# Antibody Fv variants against an EFTu-like domain

The target is translation elongation factor EFTu-like domain-containing protein.

Target sequence: MPEKQIGKVTHFFDKISVAVLHLNGTLKAGDKIRIEASEPFVQTVTSMQVEHKPIKEAKAGDDVGMKTDKPCKEGDKVVKLT

Starting Fv, numbered sequentially along each chain: VH: QVQLQESGPGLVKPSETLSLTCTVSGFTEKFYLDHWVRQAPGKGLEWLGVIFNNDIYFYNTPFTSRLTISVDTSKNQFSLKLSSVTAADTAVYYCARTDKQPNVHWGQGTLVTVSS VL: EIVLTQSPDFQSVTPKEKVTITCRASQSVGTYLHWYQQKPDQSPKLLIKHASTLVSGIPSRFSGSGSGTDFTLTINSLEAEDAATYYCQQDFGKTETFGQGTKLEIK

Predicted complex (target, then binder):
């Protein structure tokens, strides 16, 4: 069952727990992902934001904000789980 | 180049709602945090809250029941509403934006007086 | 809430003197402590970020030190233009707070 890296964290706003992701694959609200932080964790994508507006789908090349369950940092890989 | 400018009524009656808007120009980053800070005359700075978008925000504890911060990205604006004001809410109100580097960009401030 | 207590509240100083302002946090903020300068009728201006990093464009006579709960802003050889109120500010916690301020005047 192939897991696919679909992006990386490019910034983390720790005060509000929002990661900025740069995507190289498709990501939708409801998808399961693993963020490969120093302590890797799995979460469901509950919402994504572009320029302060919620979106339900983002594609390769997009930058999105996403609330995370745990901390992460620039460079952490984001993997979409099948 | 980056400019933040506060606007709104400079005089508000007690028990009414204080309403301000911050208009941002010259800012090119896609991701940032927006803040409101106030300063009563002759007093120190008091942080009111931060907003990322209308679903993700946090308010300073004394203000959680009276404060609403909101964003209108189509107008490059974010706003402050503070309900049930008293003379203690008289202050210069500043908007500010932090980016990822981090840099902090401040508005010039606007005095709001709460008086009958 | 993380309370920041500055010392002194006020200081009248002679030009070219070394000035030290302290900020003590009620609990550890790591290095998430920043220093602002505010002149009358002006917006606050960030001088030092993350305890010790000088902001681009700020004169090198300003420096910061400390971590955890005890922090210091130093102005090495004060100039007349440095007359202002100085605030420490923490953004470690969910709620950001400022110290009560230190007003510097020139003799």
């Amino acid at each position: 069952m192939p897991e696919k890296q679909i992006g990386k964290v490019t910034h983390f706003f720790d005060k509000i727990s929002v990661a900025v992701l740069h995507l190289n694959g498709t990501l939708k609200a409801g998808d399961k992902i693993r963020i490969e932080a120093s302590e890797p964790f799995v979460q469901t994508v509950t919402s994504m934001q572009v320029e302060h507006k919620p979106i339900k789908e983002a594609k390769a090349g997009d930058d999105v904000g996403m609330k995370t369950d745990k901390p992460c940092k620039e460079g952490d890989k984001v993997v979409k789980l099948t | 180049q980056v400019q933040l400018q506060e606007s709104g009524p400079g005089l508000v009656k007690p028990s009414e709602t204080l309403s301000l808007t911050c208009t941002v120009s010259g800012f090119t980053e896609k991701f940032y945090l927006d803040h409101w800070v106030r300063q009563a005359p002759g007093k120190g700075l008091e942080w009111l809250g931060v907003i990322f978008n209308n679903d993700i925000y946090f308010y300073n504890t004394p203000f959680t029941s009276r404060l609403t911060i909101s964003v209108d990205t189509s107008k490059n604006q974010f706003s402050l509403k503070l309900s049930s004001v008293t003379a203690a809410d008289t202050a210069v109100y500043y908007c500010a934006r932090t980016d990822k580097q981090p840099n902090v960009h401040w508005g010039q401030g606007t005095l709001v007086t709460v008086s009958s | 809430e993380i309370v920041l207590t500055q010392s002194p509240d006020f200081q009248s100083v002679t030009p070219k003197e070394k000035v030290t302002i302290t900020c003590r946090a009620s609990q550890s903020v790591g290095t998430y402590l920043h220093w602002y300068q505010q002149k009358p009728d002006q917006s606050p201006k960030l001088l030092i970020k993350h305890a010790s990093t000088l902001v681009s464009g700020i004169p090198s006579r300003f420096s910061g030190s400390g971590s955890g709960t005890d922090f210091t802003l130093t102005i090495n050889s004060l100039e007349a233009e440095d007359a202002a109120t100085y605030y420490c500010q923490q953004d470690f916690g969910k709620t950001e707070t400022f110290g009560q301020g230190t007003k510097l005047e020139i003799k």

All structures and outcomes here are computed predictions, not measurements.

## CDR-L3 and heavy-chain loops H1 and H2

The first mutant carries light-chain K94W, replacing a lysine that makes a backbone hydrogen bond to target Lys15. Owing to this mutation, the complex is predicted to weaken. Tryptophan keeps the bond, so the contacts do not explain the loss. The starting Fv remains the template, the best design so far, on which each mutant is built and judged.

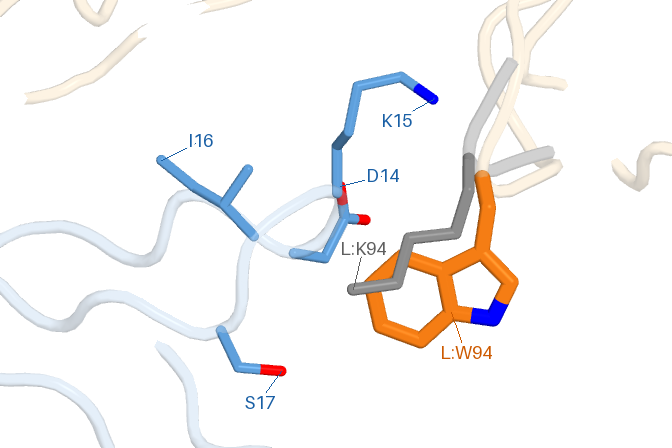
Light-chain K94W, with the old side chain gray, the new one orange, and target Asp14, Lys15, Ile16 and Ser17 blue. These views use one predicted model apiece and draw its polar contacts as dashes; some don't hold up in repeat predictions, and the text doesn't count them.

Heavy-chain F31H/D55F changes Phe31, which lies against target Phe13, Val20, Asp63, Val64 and Gly65, and Asp55, which has no lasting contact. The pair likely makes the Fv a looser binder. The histidine hydrogen-bonds to the Asp63 backbone but no longer packs against that residue or Gly65, while the new phenylalanine reaches target Pro54. A smaller, polar ring may suit this largely hydrophobic patch poorly, though either mutation could be responsible.

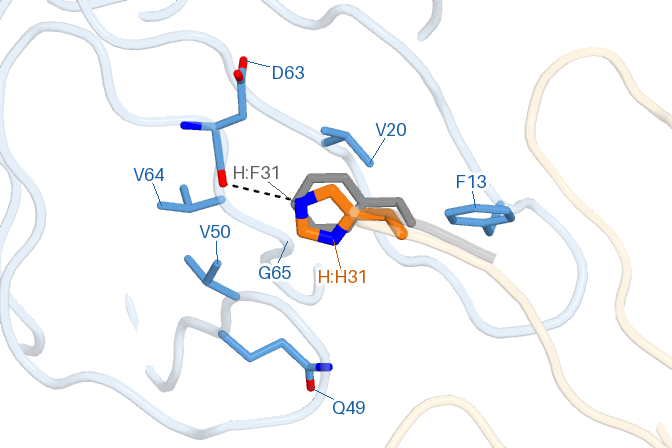
Heavy-chain F31H among target Phe13, Val20, Asp63, Val64 and Gly65.

Light-chain D91T replaces an aspartate that only grazes target Lys15. Predicted binding rises, and the mutation enters the template. Threonine makes a backbone hydrogen bond to Lys15, while light-chain Lys94 loses its own. The branched side chain may settle the loop into a more favorable shape.

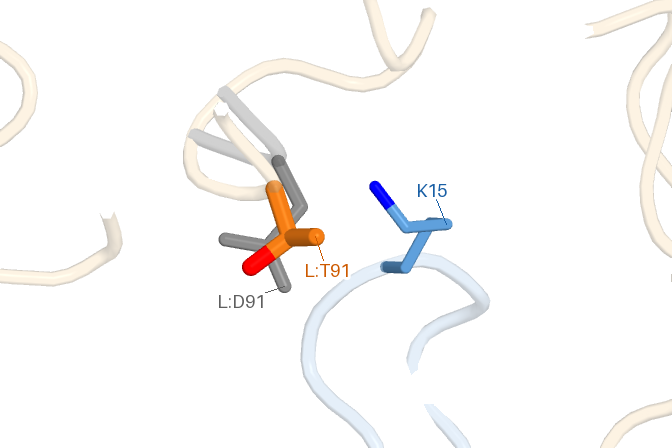
Light-chain D91T beside target Lys15.

Heavy-chain F58A removes a ring that just brushes target Lys15 and Ile16. There is reason to expect much weaker binding. Alanine has the same marginal contacts, so they cannot explain the drop. Perhaps the ring supports the surrounding antibody loops.

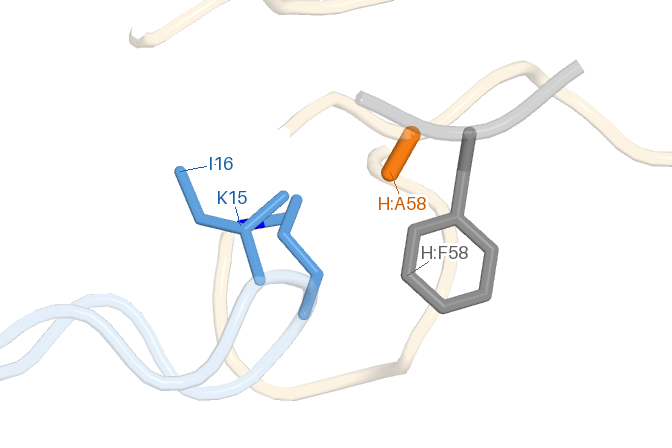
Heavy-chain F58A near target Lys15 and Ile16.

## The Lys15 salt bridge and the target's Phe13 surface

Next, heavy-chain P102F accompanies light-chain E96D. The proline has no persistent target contact, whereas the glutamate rests against target Lys15 and forms a salt bridge with it. In this mutant the modelled hold on the target is stronger, and both mutations are carried forward. Aspartate keeps the bridge without the packing, and phenylalanine finds no steady partner. The gain could reflect a better-placed charge or an indirect effect on CDR-H3.

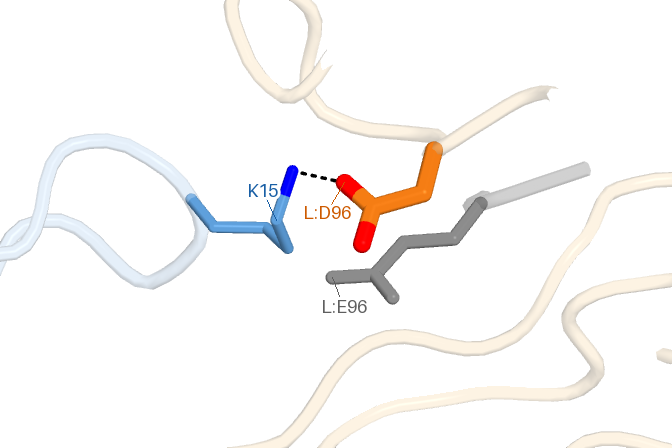
Light-chain E96D with target Lys15.

Heavy-chain L33V/K100D alters two neighbors of target Phe13: the leucine also touches target Ile16, and the lysine target His11. With these mutations, the computed complex weakens. Valine loses Ile16, and aspartate loses Phe13 while staying against His11 and adding a backbone hydrogen bond to it. Heavy-chain Phe31 picks up target Gly65. Both replacements are shorter, so reduced nonpolar coverage is a plausible cause.

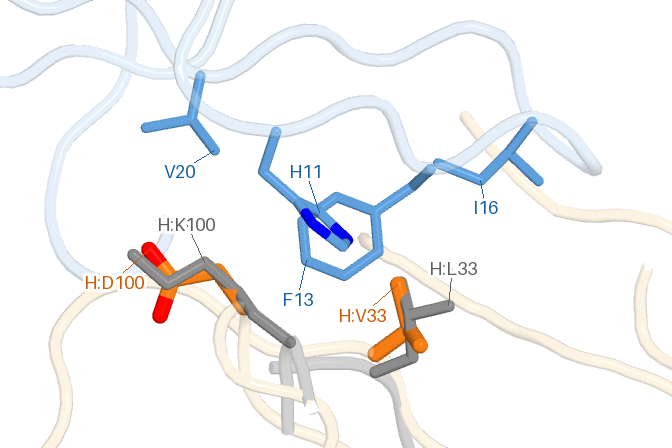
Heavy-chain L33V/K100D with target His11, Phe13, Ile16 and Val20.

Heavy-chain L33R puts arginine in place of that same leucine against target Phe13 and Ile16. This likely makes a far looser binder than the template. No reliable bound arrangement emerges, so there are no new contacts to read. A long, charged side chain probably fits badly between these hydrophobic residues.

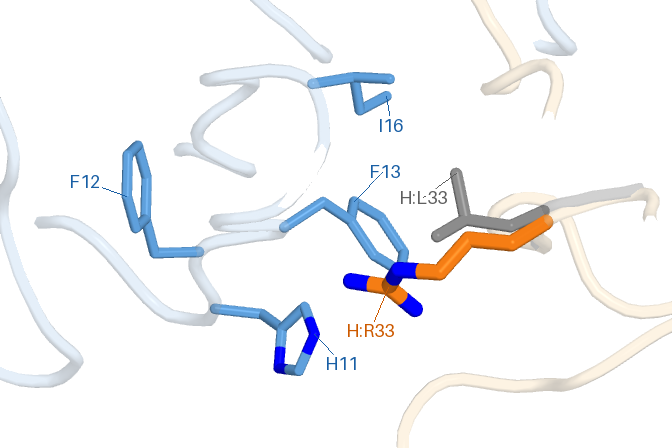
Heavy-chain L33R, laid onto the template's pose, with target His11, Phe12, Phe13 and Ile16.

## The heavy-chain loops across the target's strands

In heavy-chain V50A/Y57N, the original valine sits against target Lys15 and the tyrosine skims target Ile16. Predicted binding drops sharply. Neither replacement holds a contact, heavy-chain Leu33 leaves target Phe13, and heavy-chain Ile56 leaves target Val18. Meanwhile heavy-chain Lys30 gains target Val50 and Glu51, and heavy-chain Phe31 gains Gly65. Such scattered changes suggest that the Fv shifts when CDR-H2 loses bulk.

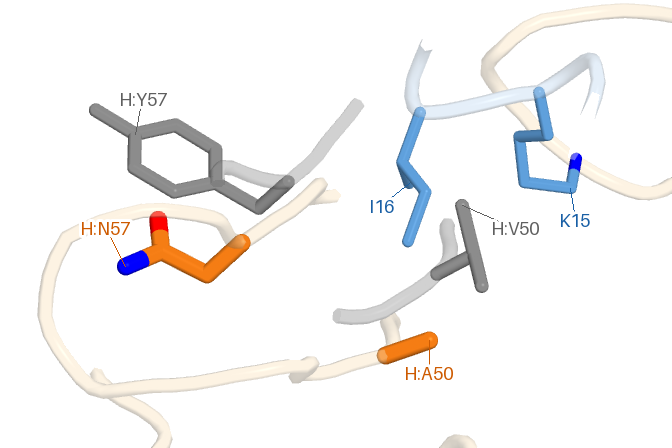
Heavy-chain V50A/Y57N near target Lys15 and Ile16.

Heavy-chain N53S/K100A changes an asparagine hydrogen-bonded to target Gln49 and the lysine lying along target His11 and Phe13. We can expect much weaker binding. Serine keeps the bond and touches target His52, but alanine merely grazes target Val20. Elsewhere, heavy-chain Lys30 and Phe31 make the same gains as in the previous mutant, CDR-H2 loses packing against target Ile16 and Val18, and light-chain Gly93 loses its bond to target Lys15. Removing the lysine's long side chain seems the likelier cause, although it is not isolated here.

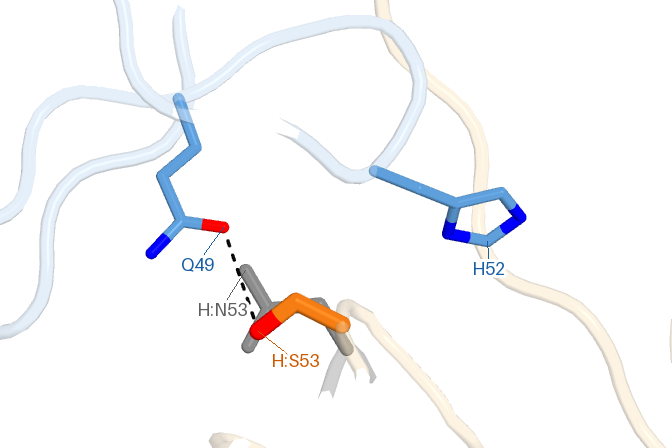
Heavy-chain N53S with target Gln49 and His52.

Heavy-chain F31I/I56L replaces the ring covering target Phe13, Val20, Asp63 and Val64, and the isoleucine touching target Ile16, Val18 and Lys67. This mutant's predicted hold is far weaker. Position 31 retains only Val20 and Val64, and position 56 only Lys67. Heavy-chain Lys100 also loses Phe13, while CDR-H1 gains contacts with target Val50 and Glu51. Both replacements are hydrophobic, so shape appears to matter too.

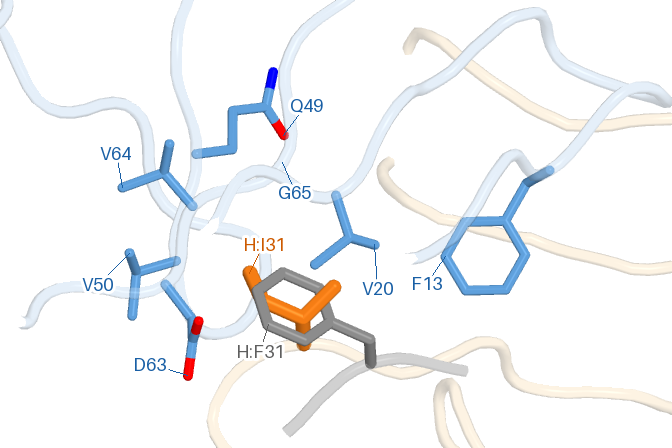
Heavy-chain F31I among target Phe13, Val20, Asp63 and Val64.

Heavy-chain K100Y exchanges the lysine over target His11 and Phe13 for an aromatic residue. Owing to this change, the modelled complex weakens greatly. Tyrosine touches both residues as well, leaving the result unexplained by contacts. Lysine's flexibility or positive charge may be what counts.

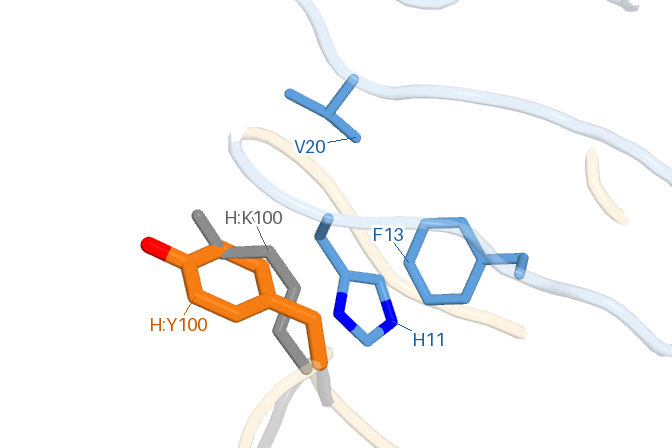
Heavy-chain K100Y with target His11, Phe13 and Val20.

## Around target Lys15

Light-chain F92Y adds a hydroxyl to a ring with no sustained target contact. It likely leaves the Fv neither tighter nor looser, and the template keeps phenylalanine. Tyrosine does not engage the target either, which probably explains the indifference.

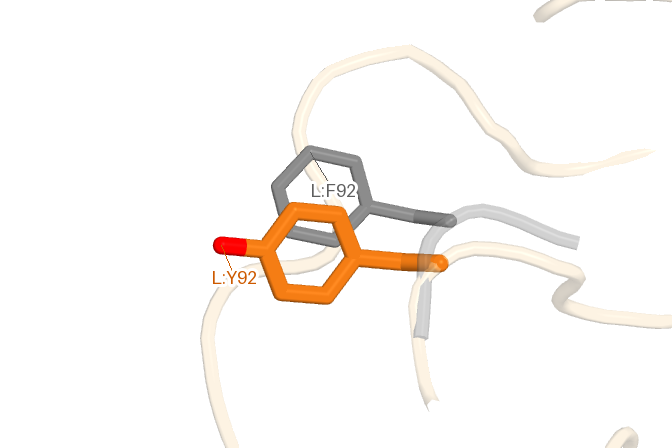
Light-chain F92Y, with no target residue near enough to draw.

Light-chain G93W/K94W replaces a glycine that makes a backbone hydrogen bond to target Lys15 and a lysine that now scarcely reaches it. Predicted binding falls steeply, and the Fv cannot be placed on the target with confidence. Adjacent tryptophans may crowd the loop, or its shape may depend on glycine's backbone freedom.

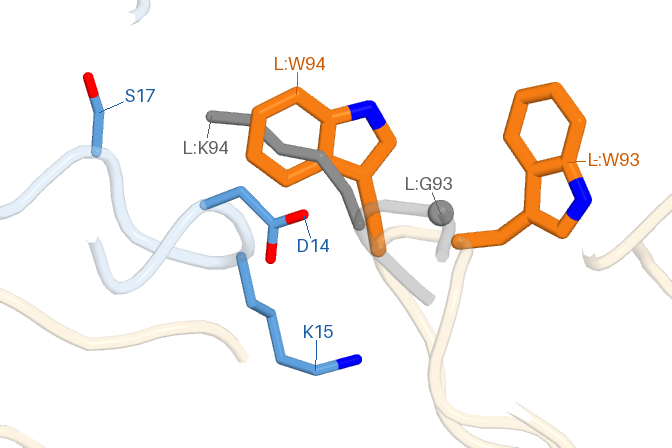
Light-chain G93W/K94W near target Asp14, Lys15 and Ser17.

Light-chain D96L swaps the aspartate salt-bridged to target Lys15 for a nonpolar residue of similar shape. There is reason to expect weaker binding. Leucine rests against the lysine but cannot pair with its charge, which suggests that the salt bridge is worth more than packing here.

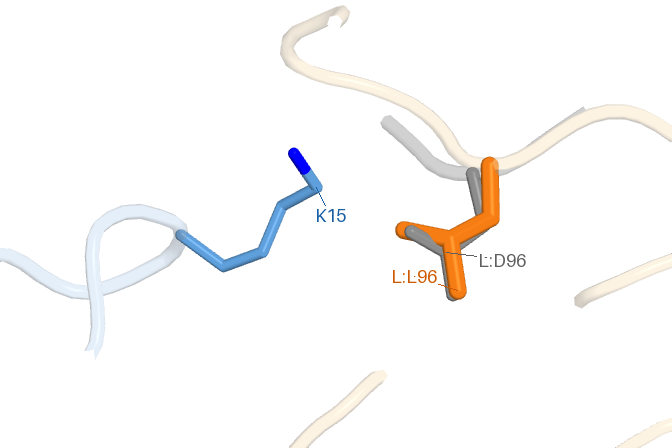
Light-chain D96L beside target Lys15.

Heavy-chain V50T turns a methyl group into a hydroxyl on the valine touching target Lys15. The computed hold on the target is weaker. Threonine keeps the contact, and others even appear: heavy-chain Phe58 meets target Ile16, while heavy-chain Lys100 and light-chain Tyr32 hydrogen-bond to target His11 and Asp14, respectively. These gains do not explain a loss, which may instead come from burying a polar group.

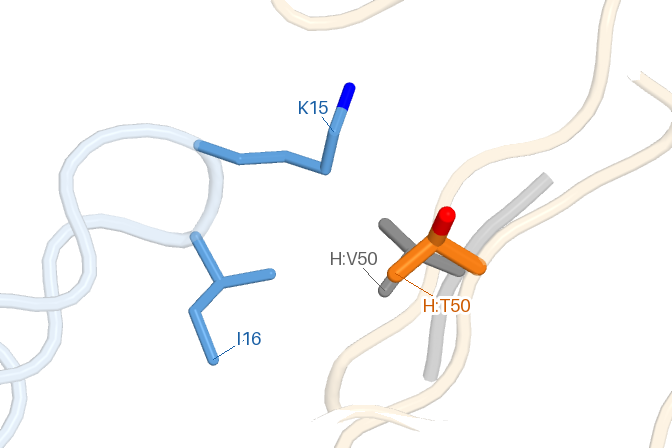
Heavy-chain V50T with target Lys15 and Ile16.

## CDR-H2 and CDR-H1, from target Ile16 to His52

Heavy-chain Y57T replaces the tyrosine at the fringe of target Ile16. With this mutation, the complex is predicted to weaken. Threonine makes no steady contact, and heavy-chain Ile56 again leaves target Val18, although CDR-H1 and its flank gain contacts with target Glu51, His52 and Gly65. Both mutants lacking this tyrosine lose the Val18 contact, so the ring may help position its neighbor.

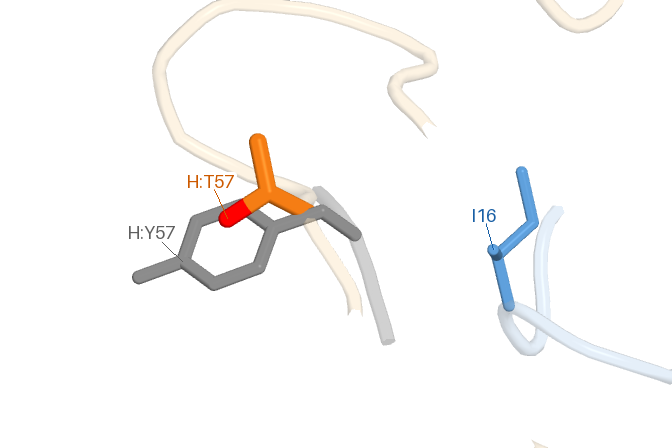
Heavy-chain Y57T near target Ile16.

Heavy-chain N53Y/I56Y enlarges the asparagine bonded to target Gln49 and the isoleucine against target Ile16, Val18 and Lys67. The pair likely makes a much looser binder. Heavy-chain Tyr53 trades the hydrogen bond for packing against target Gln49 and His52, while Tyr56 keeps isoleucine's partners and bonds to the Ile16 backbone. The lost bond or the strain of fitting both rings may outweigh these additions.

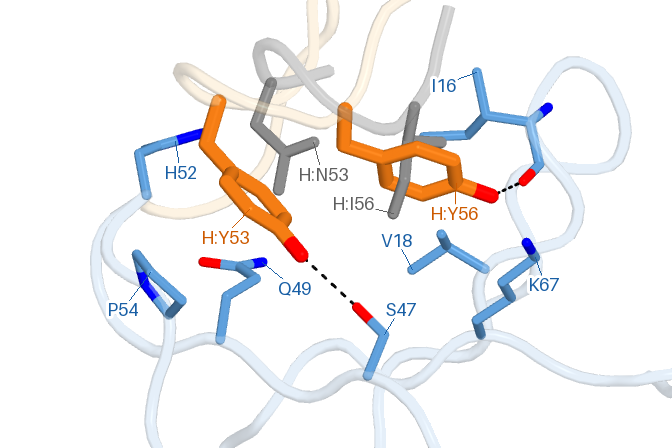
Heavy-chain N53Y/I56Y with target Ile16, Val18, Gln49, His52 and Lys67.

Heavy-chain F31W/N53S changes the ring on target Phe13, Val20, Asp63 and Val64, together with the asparagine bonded to target Gln49. Predicted binding rises, and this mutant becomes the template. Tryptophan keeps the old contacts and extends to target His52 and Gly65. Serine preserves the bond to Gln49, which heavy-chain Ile56 now touches too. The broader ring plausibly covers the patch better, but neither mutation is tested alone. Serine's presence here also suggests that K100A was the main liability in heavy-chain N53S/K100A.

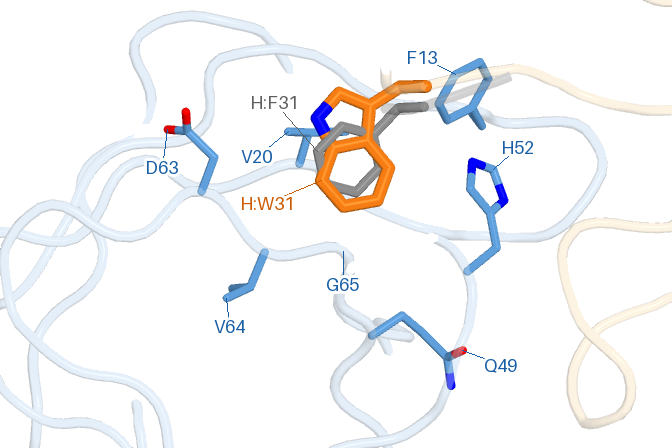
Heavy-chain F31W among target Phe13, Val20, His52, Asp63, Val64 and Gly65.

## The whole interface

The best design overall combines heavy-chain F31W/N53S/P102F with light-chain D91T/E96D. It is predicted to bind far better than the starting Fv, and its interface is modelled with confidence.

Final Fv: VH: QVQLQESGPGLVKPSETLSLTCTVSGFTEKWYLDHWVRQAPGKGLEWLGVIFSNDIYFYNTPFTSRLTISVDTSKNQFSLKLSSVTAADTAVYYCARTDKQFNVHWGQGTLVTVSS VL: EIVLTQSPDFQSVTPKEKVTITCRASQSVGTYLHWYQQKPDQSPKLLIKHASTLVSGIPSRFSGSGSGTDFTLTINSLEAEDAATYYCQQTFGKTDTFGQGTKLEIK

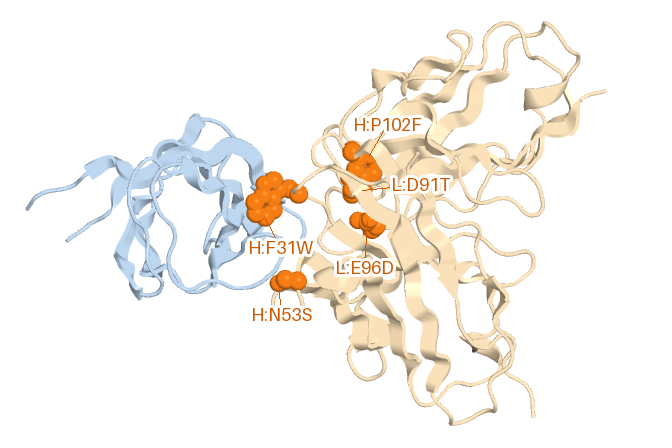
The final complex, with the target pale blue, the Fv pale orange, and side chains that differ from the start as orange spheres.

On the target's strands, the predictions favor closely fitted hydrophobic side chains. Heavy-chain position 31 does best with a large aromatic ring over target Phe13, Val20 and Val64. Heavy-chain Leu33, Phe52 and Ile56 cover the adjoining target Phe13, Ile16 and Val18. Heavy-chain position 100 favors lysine along target His11 and Phe13, and position 53 appears to suit a small polar residue that can hydrogen-bond to target Gln49.

Around target Lys15, the predictions favor an acid at light-chain position 96, backbone hydrogen bonds from light-chain Thr91 and Gly93, and a nonpolar valine at heavy-chain position 50.

They disfavor tryptophan at the tip of CDR-L3, arginine at heavy-chain position 33, tyrosine at heavy-chain position 100, and paired tyrosines at heavy-chain positions 53 and 56. They also favor keeping the rings of heavy-chain Tyr57 and Phe58, whose replacement lowers predicted binding even though they hardly reach the target.